# Designing a minibinder against the lactococcin-B immunity protein

The starting design is a 63-residue, three-helix minibinder that rests mainly its first two helices against a helical face of the target, the lactococcin-B immunity protein of Lactococcus.

Target sequence: MKKKVDTEKQITSWASDLASKNETKVQEKLILSSYIQDIENHVYFPKAMISLEKKLRDQNNICALSKEVNQFYFKVVEVNQRKSWMVGLIV

Starting binder: MSPQDQRSARSVAQALVDDHPQPTARRIFRRVARTISTPDDKAYLRATFQAAERGFEEKRRAS

Modelled complex:
Amino acid sequence: MKKKVDTEKQITSWASDLASKNETKVQEKLILSSYIQDIENHVYFPKAMISLEKKLRDQNNICALSKEVNQFYFKVVEVNQRKSWMVGLIV
Amino acid sequence: MSPQDQRSARSVAQALVDDHPQPTARRIFRRVARTISTPDDKAYLRATFQAAERGFEEKRRAS
């Protein structure tokens, strides 16, 4: 019964917390806040999650993610894989 | 902010301006600015966003 946690609320809450932390780099805050804005604009959640993963991955390839944002990134990857809504799987 | 972080922030800011309507992009930048306690970093973010907007407008005018 308590296992039916709203994944969208969980991810969005975590993103919001990270976006407000001093440890979070400005470019990371921009990515996280873009995701939060997408959710507030009612973007389809799987699309928002795939976009979020891509942006975090691309940023990590340019400049290493801060420790807590990196932990969040791995959670985003895990959710996208578990839910099987990745665009590549649909092709 | 390190030079690497500055370069990365400019790149992400440009992508935001390119990918969103201006009201949406401004809302995102305002949200981020509220979370920054360091005045110099806040000023850098604001300048970076303004530069991204000018670059987009100049490109459009040149065409």

Every structure and effect on binding described here comes from computation, not experiment.

The binder's Val12, Leu16, Phe29, Val32 and Leu45 form a hydrophobic cluster around target Leu30. Polar links flank it: binder Ser8 hydrogen-bonds to target Gln59, and binder Arg31 forms a salt bridge with target Glu40. Below, residues belong to the binder unless marked as the target's. The starting design is the first running best.

## Trial 1

What happens with Asp5 to Trp and His20 to Thr?

Result: Predicted affinity decreases sharply. In helix 1, Trp5 gains packing on target Val26 but cannot keep aspartate's salt bridge to target Lys25. In the following loop, Thr20 loses histidine's faint contacts, and Leu16 also leaves target Leu30. The starting design stays.

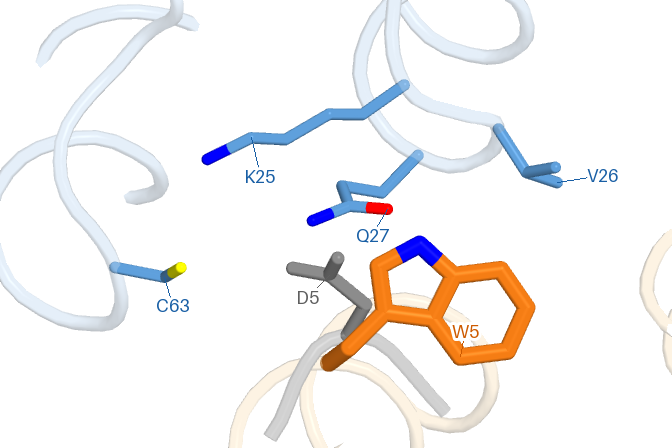
Asp5 to Trp, with the old side chain gray, the new one orange, and target Lys25, Val26 and Gln27 blue. Dashes in these pictures mark polar contacts in a single prediction; only those that persist from model to model count as bonds in the text.

## Trial 2

How do the loop mutations His20 to Tyr and Pro21 to Ser fare?

Result: They are predicted to strengthen binding, and both enter the running best. Histidine only grazes target Ser34 and Asp38, whereas the longer, hydroxyl-tipped tyrosine packs against both and hydrogen-bonds to target Asp38 and Lys55. Position 21 makes no lasting contact either way, though it could influence the loop's shape.

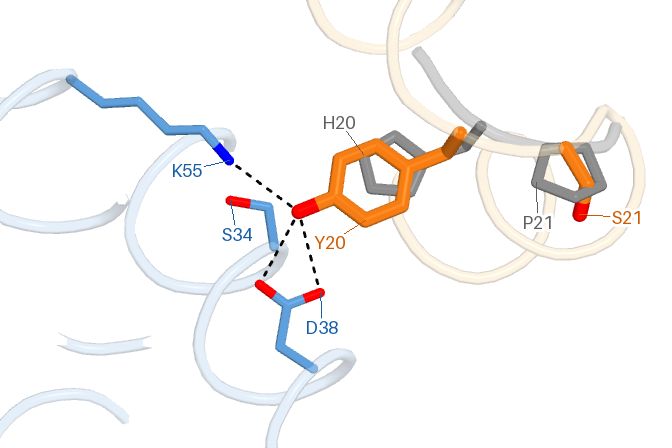
His20 to Tyr and Pro21 to Ser, with target Ser34, Asp38 and Lys55.

## Trial 3

What follows from Gln4 to Tyr and Tyr44 to Leu?

Result: A predicted gain, and both mutations are carried forward. In helix 3, Leu44 settles against target Val26 and Gln27, where tyrosine has no stable contact. Asp19 also gains a salt bridge to target Lys55. These additions plausibly outweigh losing Gln4's hydrogen bond to the backbone of target Ile62.

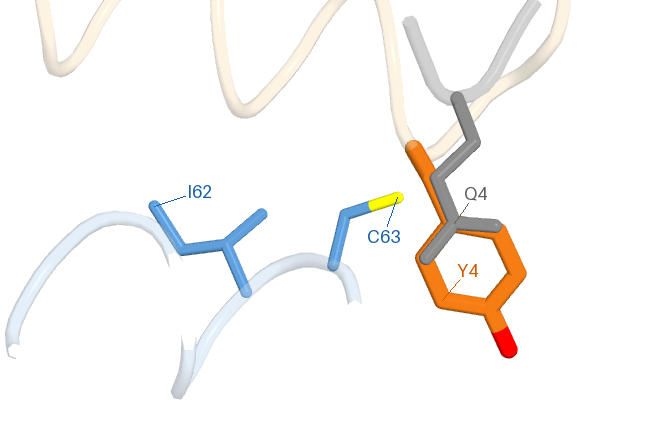
Gln4 to Tyr, with target Ile62 and Cys63.

## Trial 4

What do Tyr4 to Glu and Asp5 to Glu do?

Result: The pair comes out behind in the prediction. Glu4 touches target Cys63 and Glu5 target Lys25, but polar links disappear elsewhere: Ser8 to target Gln27, Asp19 to target Lys55, and Tyr20 to the backbone of target Ser34.

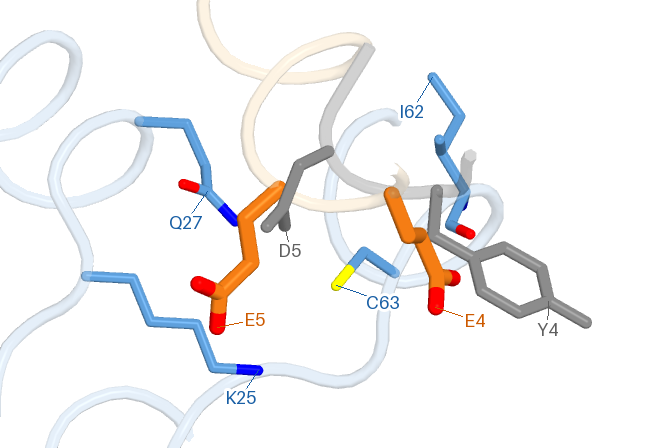
Tyr4 to Glu and Asp5 to Glu, with target Lys25, Gln27, Ile62 and Cys63.

## Trial 5

How does the design respond to Arg7 to Met and Asp19 to Glu?

Result: Predicted affinity holds about level, so the running best stays. Met7 lies against target Ile62 as arginine does. Glu19 preserves the negative charge and the salt bridge to target Lys55, adding a hydrogen bond to target Ser51, while Ser8 loses its bond to target Gln27.

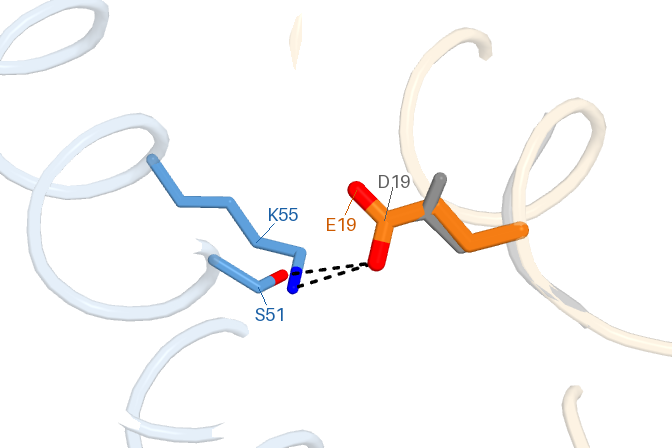
Asp19 to Glu, with target Ser51 and Lys55.

## Trial 6

What about Val12 to Tyr with Ile28 to Leu?

Result: A large predicted loss. In the running best, Val12 meets target Gln27 and Leu30, and Ile28 in helix 2 meets target Ser33, Ser34 and Gln37. The new shapes may disturb this central packing, but the variant cannot be placed reliably, so its contacts are unknown.

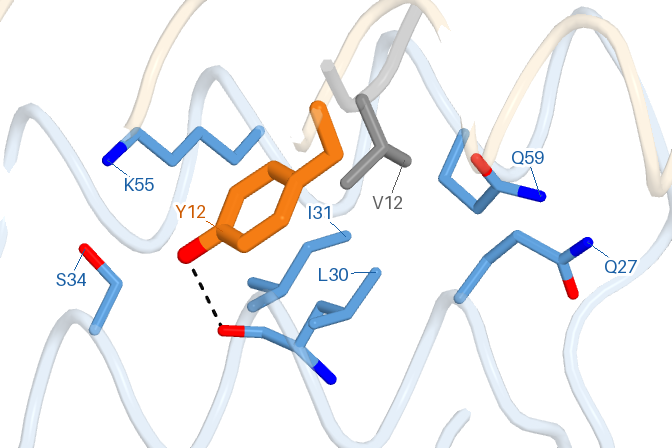
Val12 to Tyr, with target Gln27, Leu30, Ile31 and nearby residues.

## Trial 7

Do Ala13 to Leu and Leu44 to Phe make a difference?

Result: Predicted binding hardly changes, and neither is kept. Position 13 stays out of the interface, while Phe44 covers target Val26 and Gln27 as leucine does, suggesting room for another hydrophobic shape.

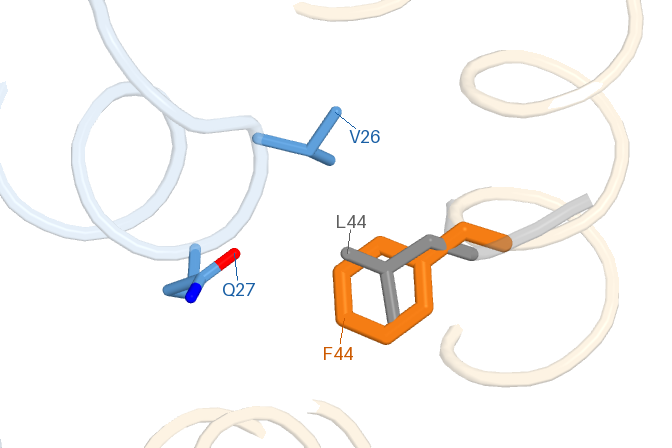
Leu44 to Phe, with target Val26 and Gln27.

## Trial 8

What is the effect of Asp5 to Leu and Leu45 to Phe?

Result: The prediction is roughly a tie, leaving the running best in place. Leu5 gives up only a glancing contact with target Gln27. Phe45 retains target Val26 but leaves target Leu30, a loss the interface apparently tolerates.

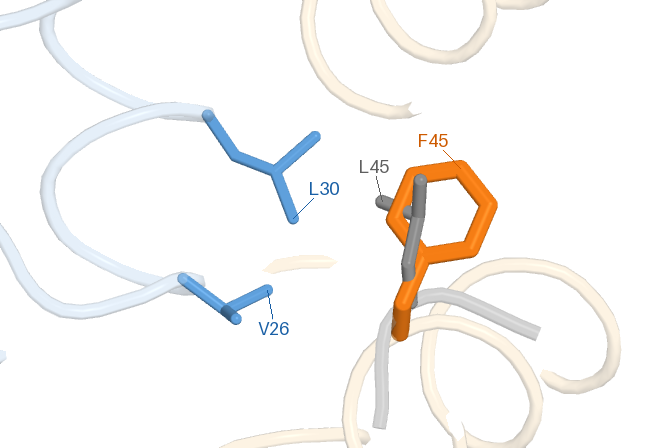
Leu45 to Phe, with target Val26 and Leu30.

## Trial 9

How do Tyr20 to Gln and Leu45 to Arg fare?

Result: They are predicted to weaken binding greatly. No reliable arrangement of the complex emerges, so explanations are tentative. Arginine would bring a charge to the target's nonpolar Val26 and Leu30, while glutamine removes the ring lying on target Ser34 and Asp38.

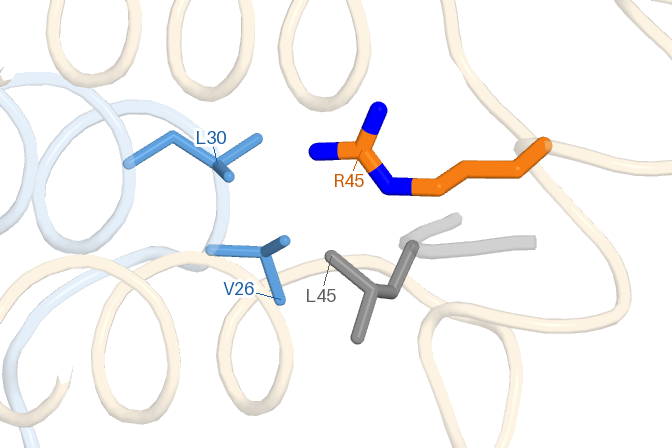
Leu45 to Arg, overlaid on the earlier design's pose, with target Val26 and Leu30.

## Trial 10

What happens with Ser8 to Asn and Val12 to Leu?

Result: Predicted affinity decreases steeply. Asn8 keeps the hydrogen bond to target Gln59 but loses the one to target Gln27, and Leu12 shifts from target Leu30 to target Ile31. Phe29 also leaves target Leu30 and Asp19's salt bridge breaks, suggesting that the binder sits differently.

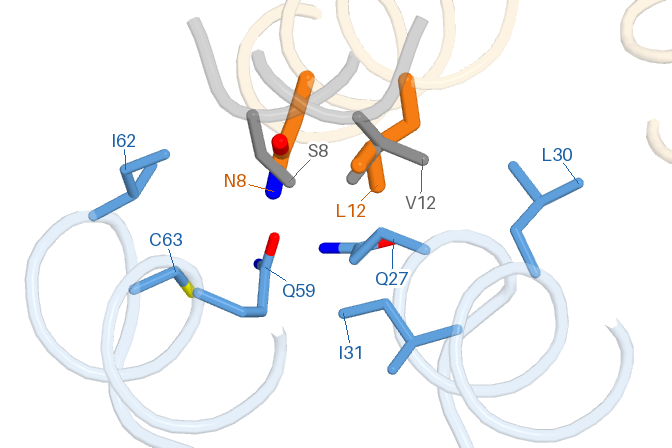
Ser8 to Asn and Val12 to Leu, with target Gln27, Leu30, Ile31 and Gln59.

## Trial 11

What follows from Leu16 to Thr and Val32 to Gln?

Result: The variant falls far behind in the prediction. Thr16 loses light contacts with target Leu30 and Ser34. Gln32 keeps valine's contacts with target Lys29 and Leu30 and adds a hydrogen bond to target Ser33. Bringing polar groups into the hydrophobic cluster may cost more than that bond repays.

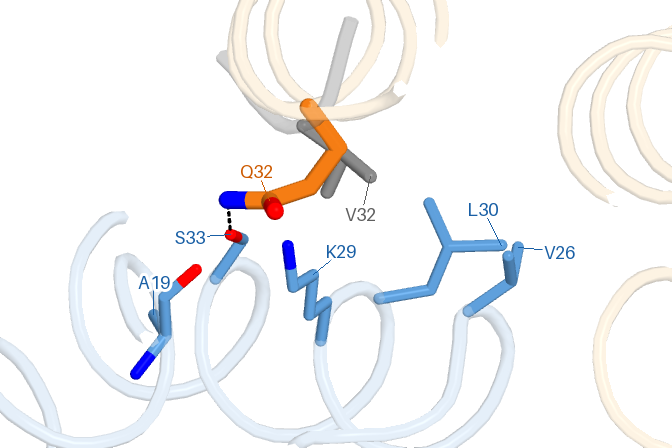
Val32 to Gln, with target Lys29, Leu30, Ser33 and nearby residues.

## Trial 12

What do Ser11 to Asn and Leu44 to Pro do?

Result: Expected affinity is much the same, and neither is adopted. Asn11 hydrogen-bonds to target Gln59 and firms up serine's faint contact with target Ile62. Pro44 loses target Gln27 but still meets target Val26, so gains and losses may cancel.

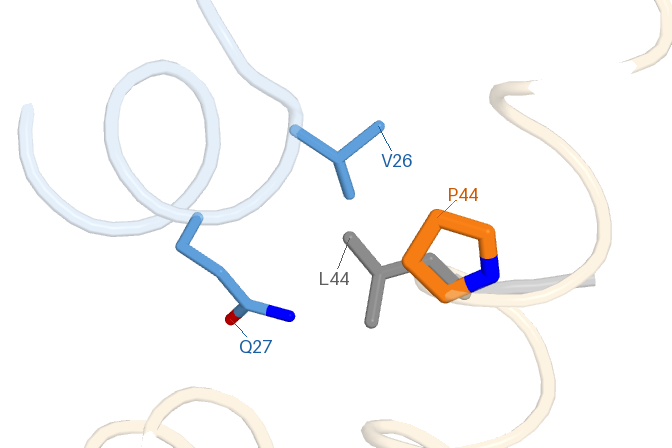
Leu44 to Pro, with target Val26 and Gln27.

## Trial 13

How does the design respond to Ile28 to Gln and Arg31 to Lys?

Result: A heavy predicted loss, with no dependable placement of the binder. Glutamine replaces a nonpolar side chain lying along the target helix. Lysine keeps the charge, but may not match arginine's broad guanidinium group, which engages target Gln37 and Glu40 together. Either mutation could be responsible.

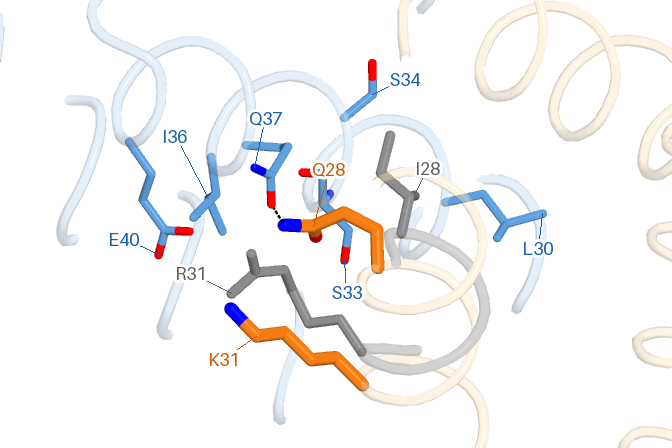
Ile28 to Gln and Arg31 to Lys, with target Ser33, Ser34, Gln37 and Glu40.

## Trial 14

What about Val12 to Arg with Arg27 to Glu?

Result: Predicted binding is essentially unchanged, and the running best stands. Arg12 keeps valine's contacts with target Gln27 and Leu30 and adds target Ile31, perhaps using its flexible hydrocarbon stem. Glu27 loosens the contact with target Gln37.

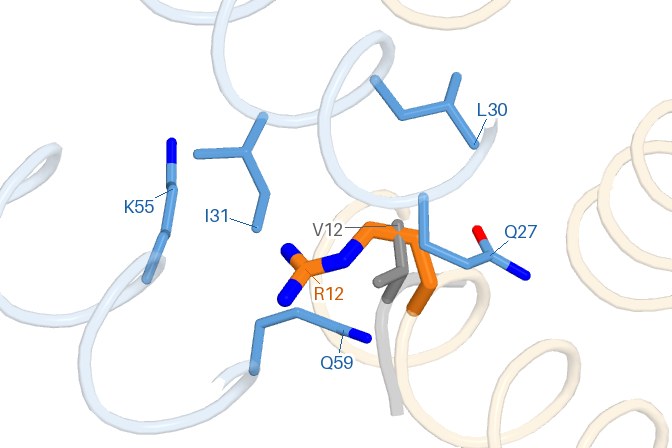
Val12 to Arg, with target Gln27, Leu30, Ile31, Lys55 and Gln59.

## Trial 15

What is the effect of Asp5 to Glu and Leu44 to Ile?

Result: Binding is predicted to weaken markedly. Glu5 remains peripheral, while isoleucine, branching closer to the backbone than leucine, loses target Val26 and Gln27. The same polar links vanish as in trial 4, which also contains Glu5, so Ile44 cannot take sole blame.

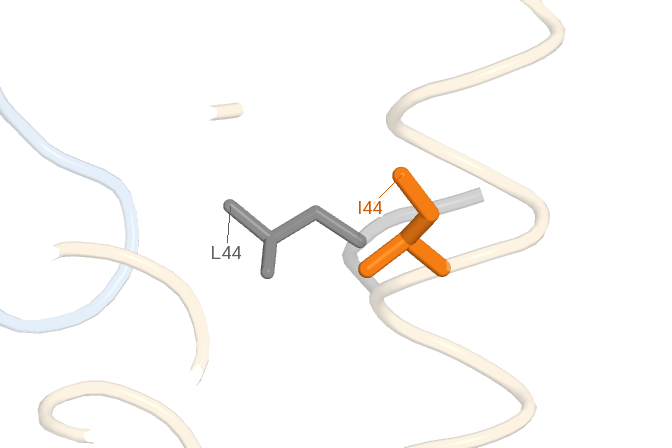
Leu44 to Ile, with the old binder overlaid on the new pose.

## Trial 16

Do Tyr20 to Lys and Phe29 to Val make a difference?

Result: They come out about even in the prediction and are not kept. Lys20 preserves the hydrogen bond to the backbone of target Ser34 and forms a salt bridge with target Asp38, but approaches the like charge of target Lys55. The smaller Val29 only brushes target Leu30.

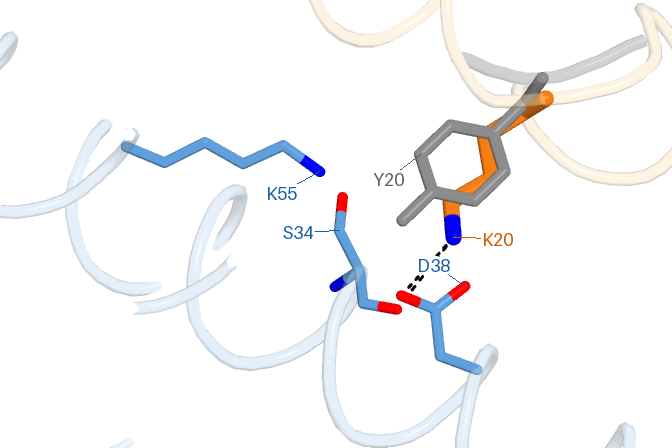
Tyr20 to Lys, with target Ser34, Asp38 and Lys55.

## Trial 17

What happens with Tyr4 to Gln and Tyr20 to His, both starting residues?

Result: Predicted affinity scarcely moves, and the running best remains. Gln4 regains its hydrogen bond to the backbone of target Ile62, while His20 bonds to target Ser34 but loses target Asp38. These effects may offset each other, and the tyrosines appear dispensable as a pair.

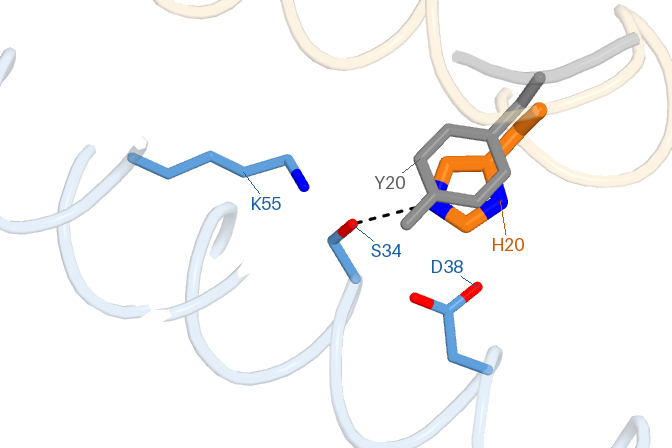
Tyr20 to His, with target Ser34, Asp38 and Lys55.

## The final design

The overall best comes from trial 3. It carries Gln4 to Tyr, His20 to Tyr, Pro21 to Ser and Tyr44 to Leu, and is predicted to bind far more strongly than the start.

Final binder: MSPYDQRSARSVAQALVDDYSQPTARRIFRRVARTISTPDDKALLRATFQAAERGFEEKRRAS

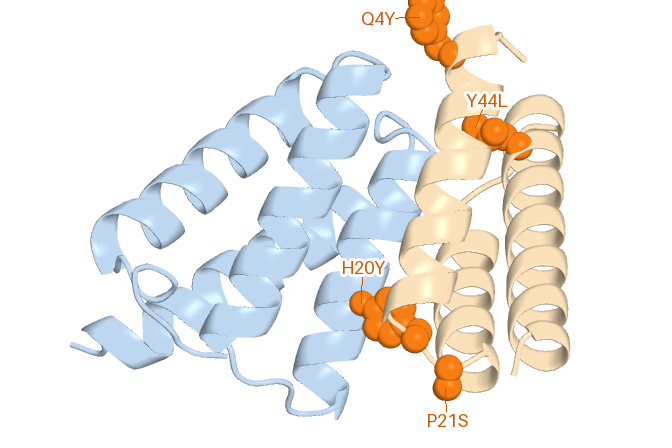
The final complex, with the target pale blue, the binder pale orange and the mutated side chains as orange spheres.

## What this target wants

The predictions favor nonpolar packing on target Leu30 and Val26, supplied by Val12, Phe29, Val32, Leu44 and Leu45, with Ile28 further along the target helix. Fit seems to matter more than size: position 12 accommodates arginine, and position 44 accepts leucine, phenylalanine or proline, each reaching target Val26.

Around this core, they favor Ser8 bonding to target Gln27 and Gln59, an acid at 19 facing target Lys55, and Arg31 spanning target Gln37 and Glu40. Position 20 suits a side chain that hydrogen-bonds to target Ser34, as tyrosine, lysine and histidine can.

Because the mutations come in pairs, the warnings are provisional. The predictions discourage polar replacements at 16, 32 and 45, tyrosine or leucine at 12, threonine or glutamine at 20, glutamate or tryptophan at 5, isoleucine at 44, and even conservative swaps of Ser8, Ile28 or Arg31.